# Antibody variants against archaeal ribosomal protein uL23

The target is large ribosomal subunit protein uL23 from Archaea: MIKKPITTEKAIRLIETENIIVFEVSLKDSKETIKKEVEKTFNVKVNGINTLTRENKKIAFVKLDRKHPAIDIATKLGMI

The starting antibody Fv (chains H: and L:, each numbered sequentially) is: VH: QVQLQESGPGLVKPSETLSLTCTVSGFILIFILLHWVRQAPGKGLEWLGVIDGFRWTSYNTPFTSRLTISVDTSKNQFSLKLSSVTAADTAVYYCARESDDDGSHWGQGTLVTVSS VL: EIVLTQSPDFQSVTPKEKVTITCRASQSVGNFLHWYQQKPDQSPKLLIKHATTLMSGIPSRFSGSGSGTDFTLTINSLEAEDAATYYCQQSKSSPYTFGQGTKLEIK

Structure prediction before any mutation:
């Protein structure tokens, strides 16, 4: 389950430079679960996911297909 | 072929600041955690703290007032500063990178001796 | 702070025997418990993450079990190269902590 977008300066820069949007997700979520949820929720194609787990929190770096600018998702979410 | 290399002075005087760097090669820093861990001679491992590529940090409780961990992404370097050192801070200092996919990988460690 | 207590502190073992090392957490860590091997004059090496997941390149004689507060590292047929100190480590909550270590020697 996607919990919230990460809106730090460096996370926002990834939207523009890498087409990556960054979320906090549930610790139990697999990359496959995260991919399906993002694709369904935002009607996009996900090309890759990396995760980072720290202090009982999981962070997902979601790279969208270039046909789907991450900036459009970030705008919908009020991140910018 | 990820390599981590600790560097810094091997001898530090009491009350001064211990300063170390960890250079990380062949890796994208935004996807990792970088830990600092130390081991006093003949003793066990002690976690000092962690930093991520977004400069989020967490420190072990006894060190919150003396320890700073930082990152310079332009140099692929992480830094540790430990102020007001005493002989109790004599240890081998390790940096270790962690990712969800690869687990952890450690540098070879560097001995720091705190002595008058 | 979550304290990890290992047992035993030291064990001298004959090759090919089964070795069991335990780690008890002062509060639940779920499966955020990891096992490291440290040979003399070397840095620690991750053997098992998340209680049971054997890392790539680690011999299958190593296995891990447990969840919550009680965890076990098992070496099913000890080899001479397994002489080392073994640590458990938790990553459930900050500060991350290590057990005190278990030193294995080969007889």
């Amino acid at each position: 389950m996607i919990k919230k977008p990460i809106t730090t300066e460096k996370a926002i820069r990834l939207i523009e430079t890498e087409n990556i949007i960054v979320f906090e997700v549930s610790l139990k979520d697999s990359k496959e679960t995260i991919k399906k949820e993002v694709e369904k929720t935002f009607n996009v194609k996900v090309n890759g996911i990396n995760t980072l787990t720290r202090e009982n929190k999981k962070i997902a770096f979601v790279k969208l297909d270039r046909k789907h600018p991450a900036i459009d998702i970030a705008t919908k979410l009020g991140m910018i | 072929q990820v390599q981590l290399q600790e560097s810094g002075p091997g001898l530090v005087k009491p009350s001064e600041t211990l300063s170390l760097t960890c250079t990380v090669s062949g890796f994208i820093l935004i996807f990792i955690l970088l830990h600092w861990v130390r081991q006093a001679p003949g003793k066990g491992l002690e976690w000092l703290g962690v930093i991520d590529g977004f400069r989020w940090t967490s420190y072990n409780t006894p060190f919150t007032s003396r320890l700073t961990i930082s990152v310079d992404t332009s140099k692929n370097q992480f830094s540790l500063k430990l102020s007001s050192v005493t002989a109790a801070d004599t240890a081998v200092y390790y940096c270790a990178r962690e990712s969800d996919d690869d687990g952890s990988h450690w540098g070879q460690g560097t001995l720091v001796t705190v002595s008058s | 702070e979550i304290v990890l207590t290992q047992s035993p502190d030291f064990q001298s073992v004959t090759p090919k025997e089964k070795v069991t090392i335990t780690c008890r957490a002062s509060q639940s860590v779920g499966n955020f418990l990891h096992w490291y091997q440290q040979k003399p004059d070397q840095s620690p090496k991750l053997l098992i993450k998340h209680a049971t997941t054997l890392m790539s390149g680690i011999p299958s004689r190593f296995s891990g079990s447990g969840s919550g507060t009680d965890f076990t590292l098992t070496i099913n047929s000890l080899e001479a190269e397994d002489a080392a100190t073994y640590y458990c480590q938790q990553s459930k909550s900050s500060p991350y902590t290590f057990g005190q270590g278990t030193k294995l020697e080969i007889k």

Every gain, loss or lack of effect described here, like every structure, is computed rather than measured.

## Variant 1

What happens when H:D100Y in CDR-H3 is combined with L:F32L in CDR-L1?

Result: Predicted binding is weaker, so the starting design remains the parent. H:D100 hydrogen-bonds to target T51 and T53 and to the backbone of L52 and T53, whereas L:F32 only grazes target L27. The variant cannot be placed reliably on the target. Losing the aspartate's network is a plausible cause, but this pair does not separate the two changes.

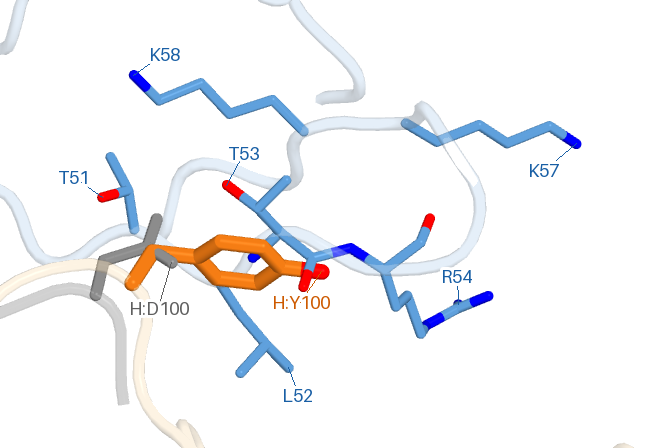
H:D100Y is laid onto the parent's pose near target T51, L52 and T53, with the old side chain gray, the new one orange and target residues blue. These views use one predicted model apiece and draw its polar contacts as dashes; the discussion ignores those that don't recur across predictions.

## Variant 2

How does H:S99N in CDR-H3 affect the design?

Result: Predicted binding is about the same, and the parent is kept. Serine makes no consistent target contact, and the longer asparagine only brushes target T51 and L52, apparently too lightly to matter.

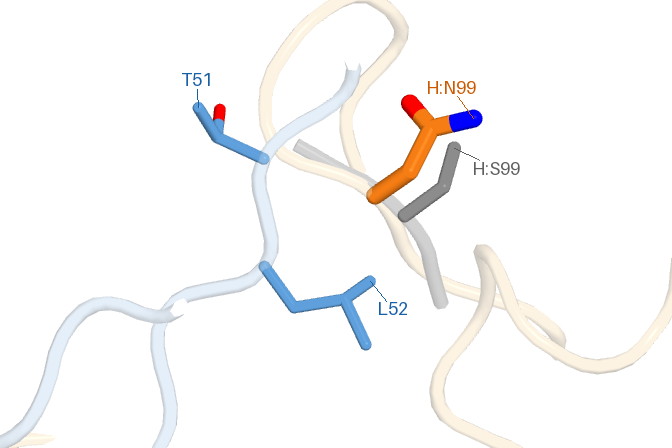
H:S99N is shown with target T51 and L52.

## Variant 3

What does H:W56D in CDR-H2 do?

Result: It weakens predicted binding and is dropped. The tryptophan lies against target R54 and E55. No dependable pose emerges with aspartate, which probably gives up the ring's broad contact surface while bringing a negative charge near target E55.

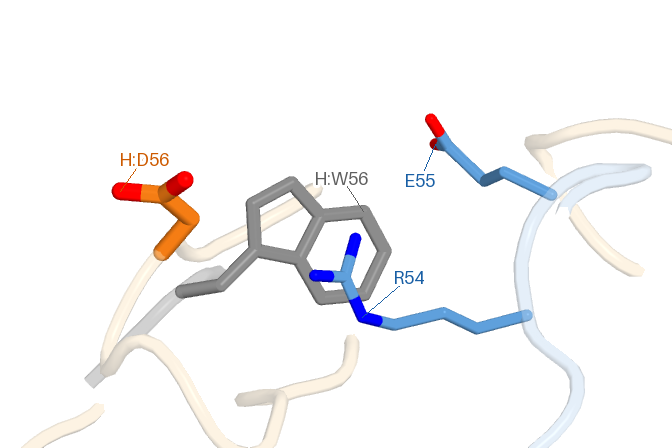
H:W56D is overlaid on the parent's pose beside target R54 and E55.

## Variant 4

How does H:D100Y fare on its own?

Result: Predicted binding is weaker, so aspartate stays. Tyrosine is thus unfavorable even without the light-chain change. Its placement is uncertain, but a bulky ring seems unable to reproduce the compact aspartate's hydrogen bonds along the target strand from T51 to T53.

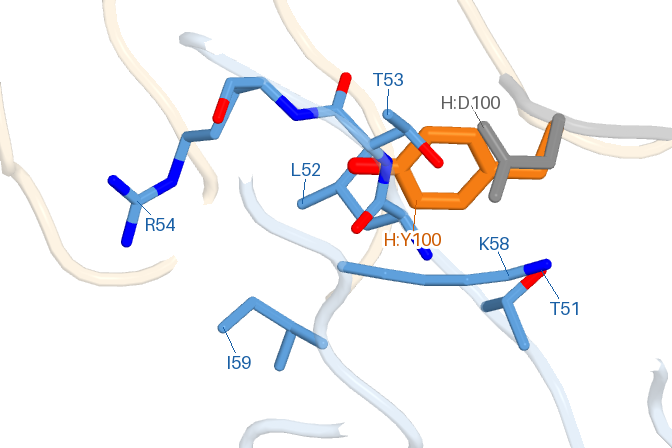
H:D100Y is laid onto the parent's pose near target T51 to R54, K58 and I59.

## Variant 5

What follows from adding a hydroxyl in CDR-H2 with H:F54Y?

Result: The variant is predicted to bind more weakly and is set aside. Phenylalanine rests against target K10, A11 and F61, where a helix meets a strand. Tyrosine yields no reliable pose, suggesting that this largely nonpolar patch tolerates extra length or polarity poorly.

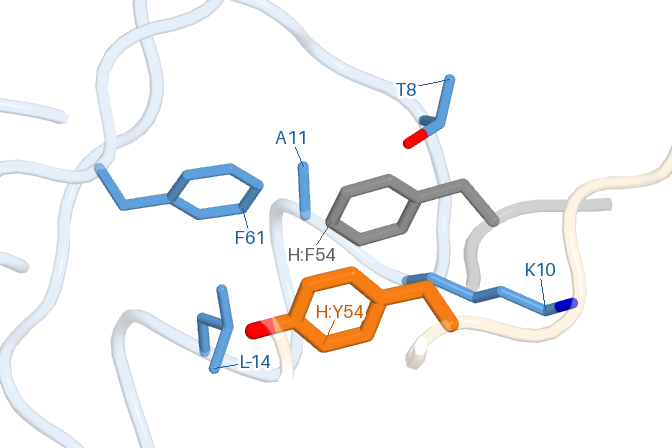
H:F54Y appears among target T8, K10, A11, L14 and F61.

## Variant 6

What is the effect of reversing a charge in CDR-H2 with H:R55E?

Result: Predicted binding is stronger, and this variant becomes the parent. Arginine holds a positive charge close to target K10, which is also positive. Glutamate makes only glancing contact with that lysine, so the gain probably reflects relief of repulsion more than a firm new bond.

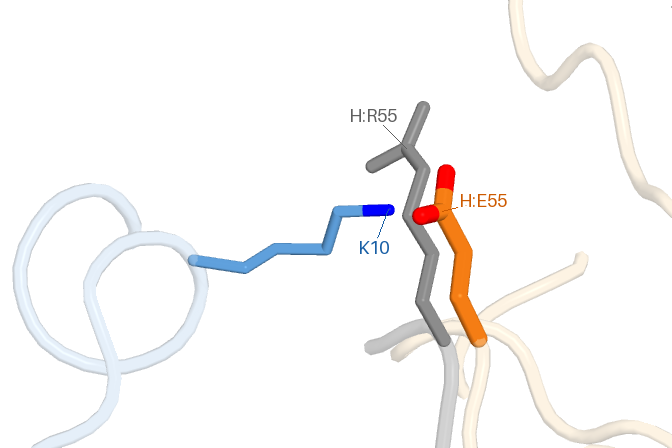
H:R55E is shown beside target K10.

## Variant 7

How does the design respond to H:L33E in CDR-H1?

Result: Predicted binding is far weaker, and leucine is retained. It sits against target L52 and R54, while the glutamate variant has no trustworthy pose. Although target R54 is positive, it already pairs with H:D52. Another acid probably sacrifices nonpolar contact and is costly to shield from water.

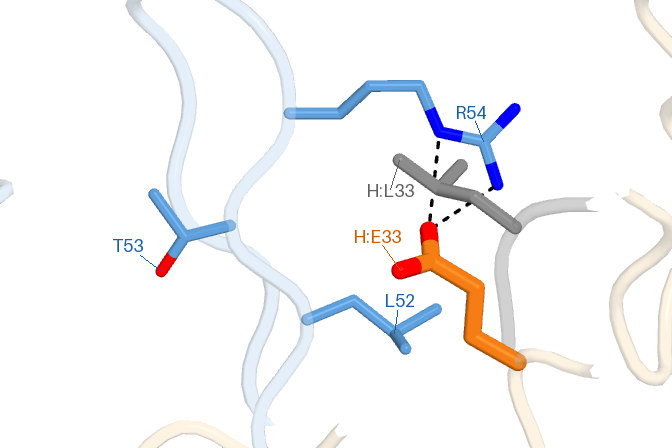
H:L33E is drawn with target L52, T53 and R54.

## Variant 8

What comes of pairing H:I32D in CDR-H1 with H:D100L in CDR-H3?

Result: The pair makes predicted binding much weaker, so neither change is kept. In the parent, H:I32 skims target L52 and H:D100 hydrogen-bonds along the same strand. Leucine's side chain cannot form those bonds, and H:D32 may put a charge beside a nonpolar residue. With no reliable pose, either or both could be responsible.

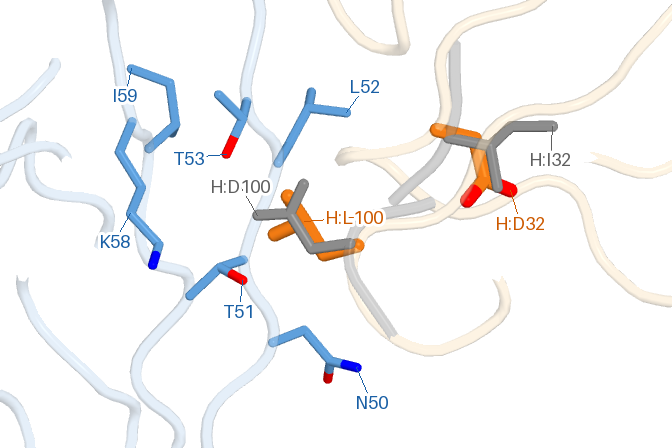
H:D100L and H:I32D are overlaid on the parent's pose near target N50 to T53.

## Variant 9

Does L:K92Y in CDR-L3 alter the prediction?

Result: Predicted binding is essentially unchanged, and lysine stays. It lightly touches target E55 and N56, whereas tyrosine settles against N56. Closer contact with this target loop brings no evident benefit.

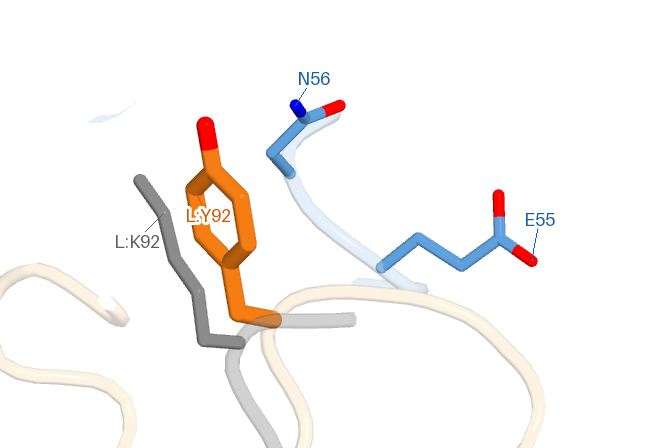
L:K92Y is shown with target E55 and N56.

## Variant 10

What happens with H:F31M in CDR-H1 and H:F54R in CDR-H2 together?

Result: Far weaker binding is predicted, and the parent stands. Both phenylalanines contact target F61, with H:F31 also meeting target N50 and H:F54 meeting target K10 and A11. The variant cannot be positioned with confidence. It probably disrupts this nonpolar cluster and adds positive charge near target K10, though each change's share is unknown.

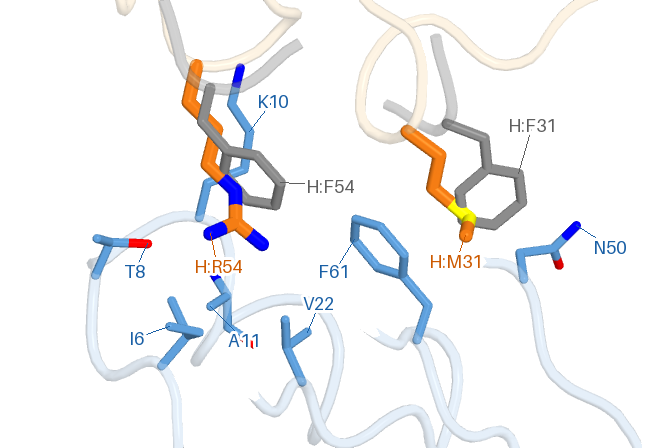
H:F31M and H:F54R are laid onto the parent's pose near target K10, A11, N50 and F61.

## Variant 11

How does H:I28R in CDR-H1 compare with the parent?

Result: Its predicted binding is stronger, making it the new parent. Isoleucine has no lasting contact with the target, while arginine forms a salt bridge with E18 on a target helix. The long, positive side chain appears to extend the interface to a previously unused charge.

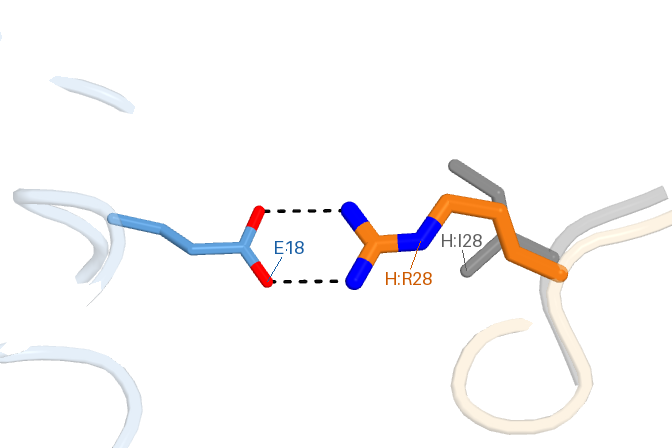
H:I28R appears beside target E18.

## Variant 12

What does H:S99N do now that the parent carries H:R55E and H:I28R?

Result: Predicted binding again stays level, and the change is not adopted. Unlike serine, asparagine just reaches target T51. Neighboring H:D100 gains a backbone-to-backbone hydrogen bond with target T51, but loses its bond to the L52 backbone and its close fit against T53. These shifts may roughly cancel.

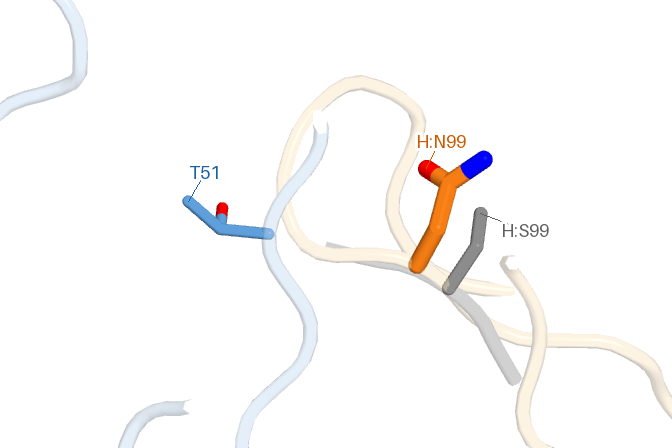
H:S99N is drawn with target T51.

## Variant 13

What is the joint effect of H:L33W in CDR-H1 and H:S58K in CDR-H2?

Result: Predicted binding is much weaker, and both changes are discarded. Tryptophan keeps leucine's contacts with target L52 and R54 and adds T53, including a hydrogen bond to its backbone. H:K58, like the serine, only grazes target E55. Elsewhere, L:Y96 loses its hydrogen bond to the backbone of target E55. The large ring may disturb the surrounding fit, but the contacts do not readily explain so large a loss or assign it to one change.

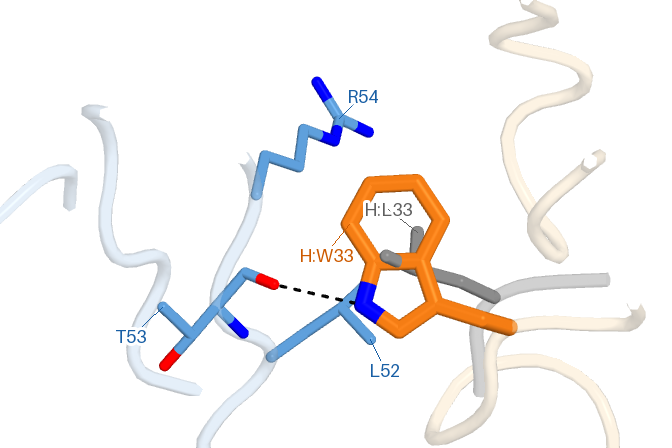
H:L33W is shown with target L52, T53 and R54.

## Variant 14

How does L:K92Y fare in the current parent?

Result: There is little difference in predicted binding, so the parent is kept. Lysine here already rests against target N56. Tyrosine preserves that contact and adds a hydrogen bond between the two backbones, showing that an extra modelled bond need not improve a design.

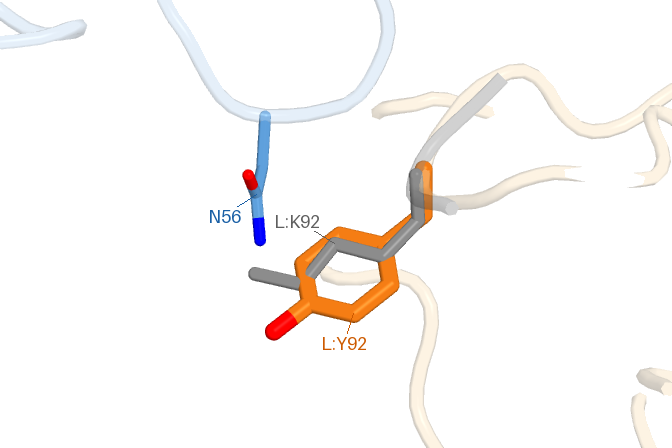
L:K92Y appears next to target N56.

## Variant 15

What happens when H:R28K in CDR-H1 accompanies L:S91T in CDR-L3?

Result: Binding is predicted to be weaker, and neither change is carried forward. Lysine preserves the salt bridge with target E18, and neither L:S91 nor L:T91 contacts the target consistently. The contacts leave the loss unexplained, and it could come from either change.

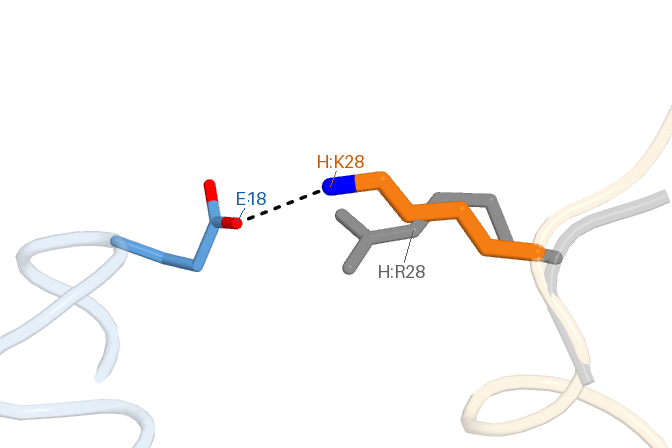
H:R28K is drawn beside target E18.

## Variant 16

What does H:F54V in CDR-H2 do alongside H:S99N in CDR-H3?

Result: Together they strengthen predicted binding, and both enter the parent. Valine keeps contact with target A11 and F61, gives up K10, and hydrogen-bonds through its backbone to target T8. Nearby, H:F31 gains contact with target I20 and H:E55 settles against target K10, although H:G53 loses its backbone hydrogen bond to that lysine. H:N99 brushes target T51, and H:D100 rearranges as in variant 12.

Because H:S99N alone is neutral in this same parent, valine probably drives the gain, alone or in cooperation with asparagine. A smaller nonpolar side chain may let its neighbors fit more closely.

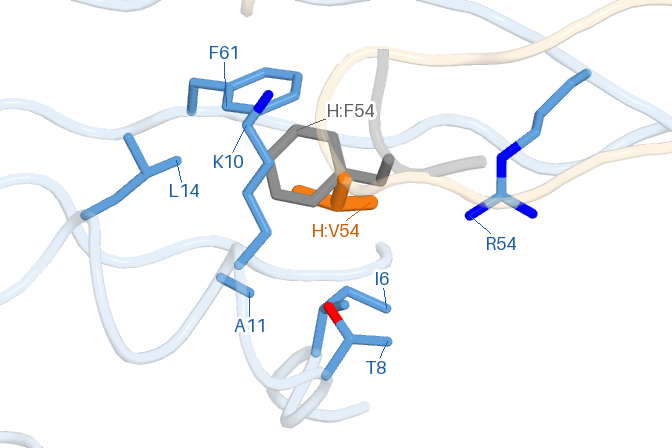
H:F54V is shown among target residues including T8, K10, A11 and F61.

## Variant 17

What is the effect of H:I32Y in CDR-H1?

Result: Predicted binding is far stronger, and the change is kept. Tyrosine, like isoleucine, only skims target L52, so its own contact does not explain the gain. Elsewhere, H:V54 now meets target V22, H:N99 meets target L52 and L:F32 meets target T53, while H:I30 loses contact with target L14. The ring may act indirectly, adjusting how the loops sit on the target.

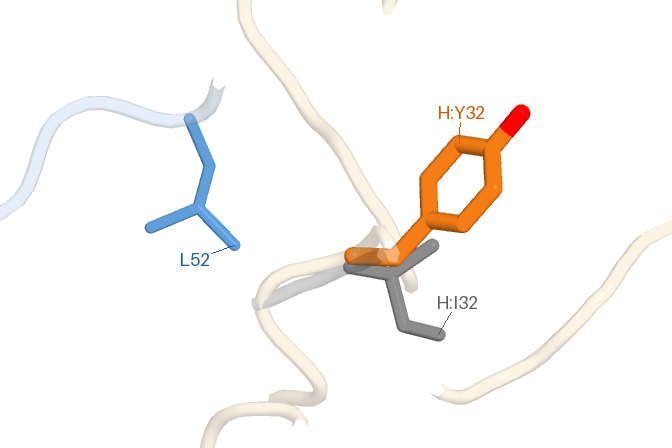
H:I32Y is drawn with target L52.

## The final design

Variant 17 is the best design overall, with far stronger predicted binding than the start and a confidently modelled interface. It carries H:I28R, H:I32Y, H:F54V, H:R55E and H:S99N.

Its sequence is: VH: QVQLQESGPGLVKPSETLSLTCTVSGFRLIFYLLHWVRQAPGKGLEWLGVIDGVEWTSYNTPFTSRLTISVDTSKNQFSLKLSSVTAADTAVYYCARENDDDGSHWGQGTLVTVSS VL: EIVLTQSPDFQSVTPKEKVTITCRASQSVGNFLHWYQQKPDQSPKLLIKHATTLMSGIPSRFSGSGSGTDFTLTINSLEAEDAATYYCQQSKSSPYTFGQGTKLEIK

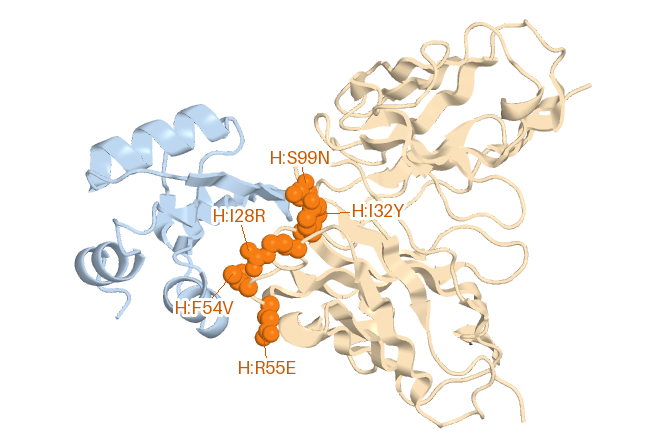
The whole final complex shows the target in pale blue and the binder in pale orange, with side chains that differ from the start as orange spheres.

## What this target wants from a binder

The predictions favor nonpolar contact on two patches: aromatic H:F31 and compact H:V54 around target F61, and medium-sized H:L33 with broad H:W56 along target L52, R54 and E55. The target strand from T51 to T53 suits a small hydrogen-bonding residue, H:D100. Tyrosine is favored at H:Y32, apparently for indirect support.

They also favor complementary charges. In the final model, H:R28 pairs with target E18, while H:D52, H:E55, H:D100 and H:D101 pair with target R54, K10, K58 and K31, respectively. L:S94 and L:Y96 add hydrogen bonds to target E55.

The predictions disfavor positive charge beside target K10, an acid replacing H:L33 or H:W56, and tyrosine in the positions held by H:V54 or H:D100. They favor matching size and charge over simply adding contacts.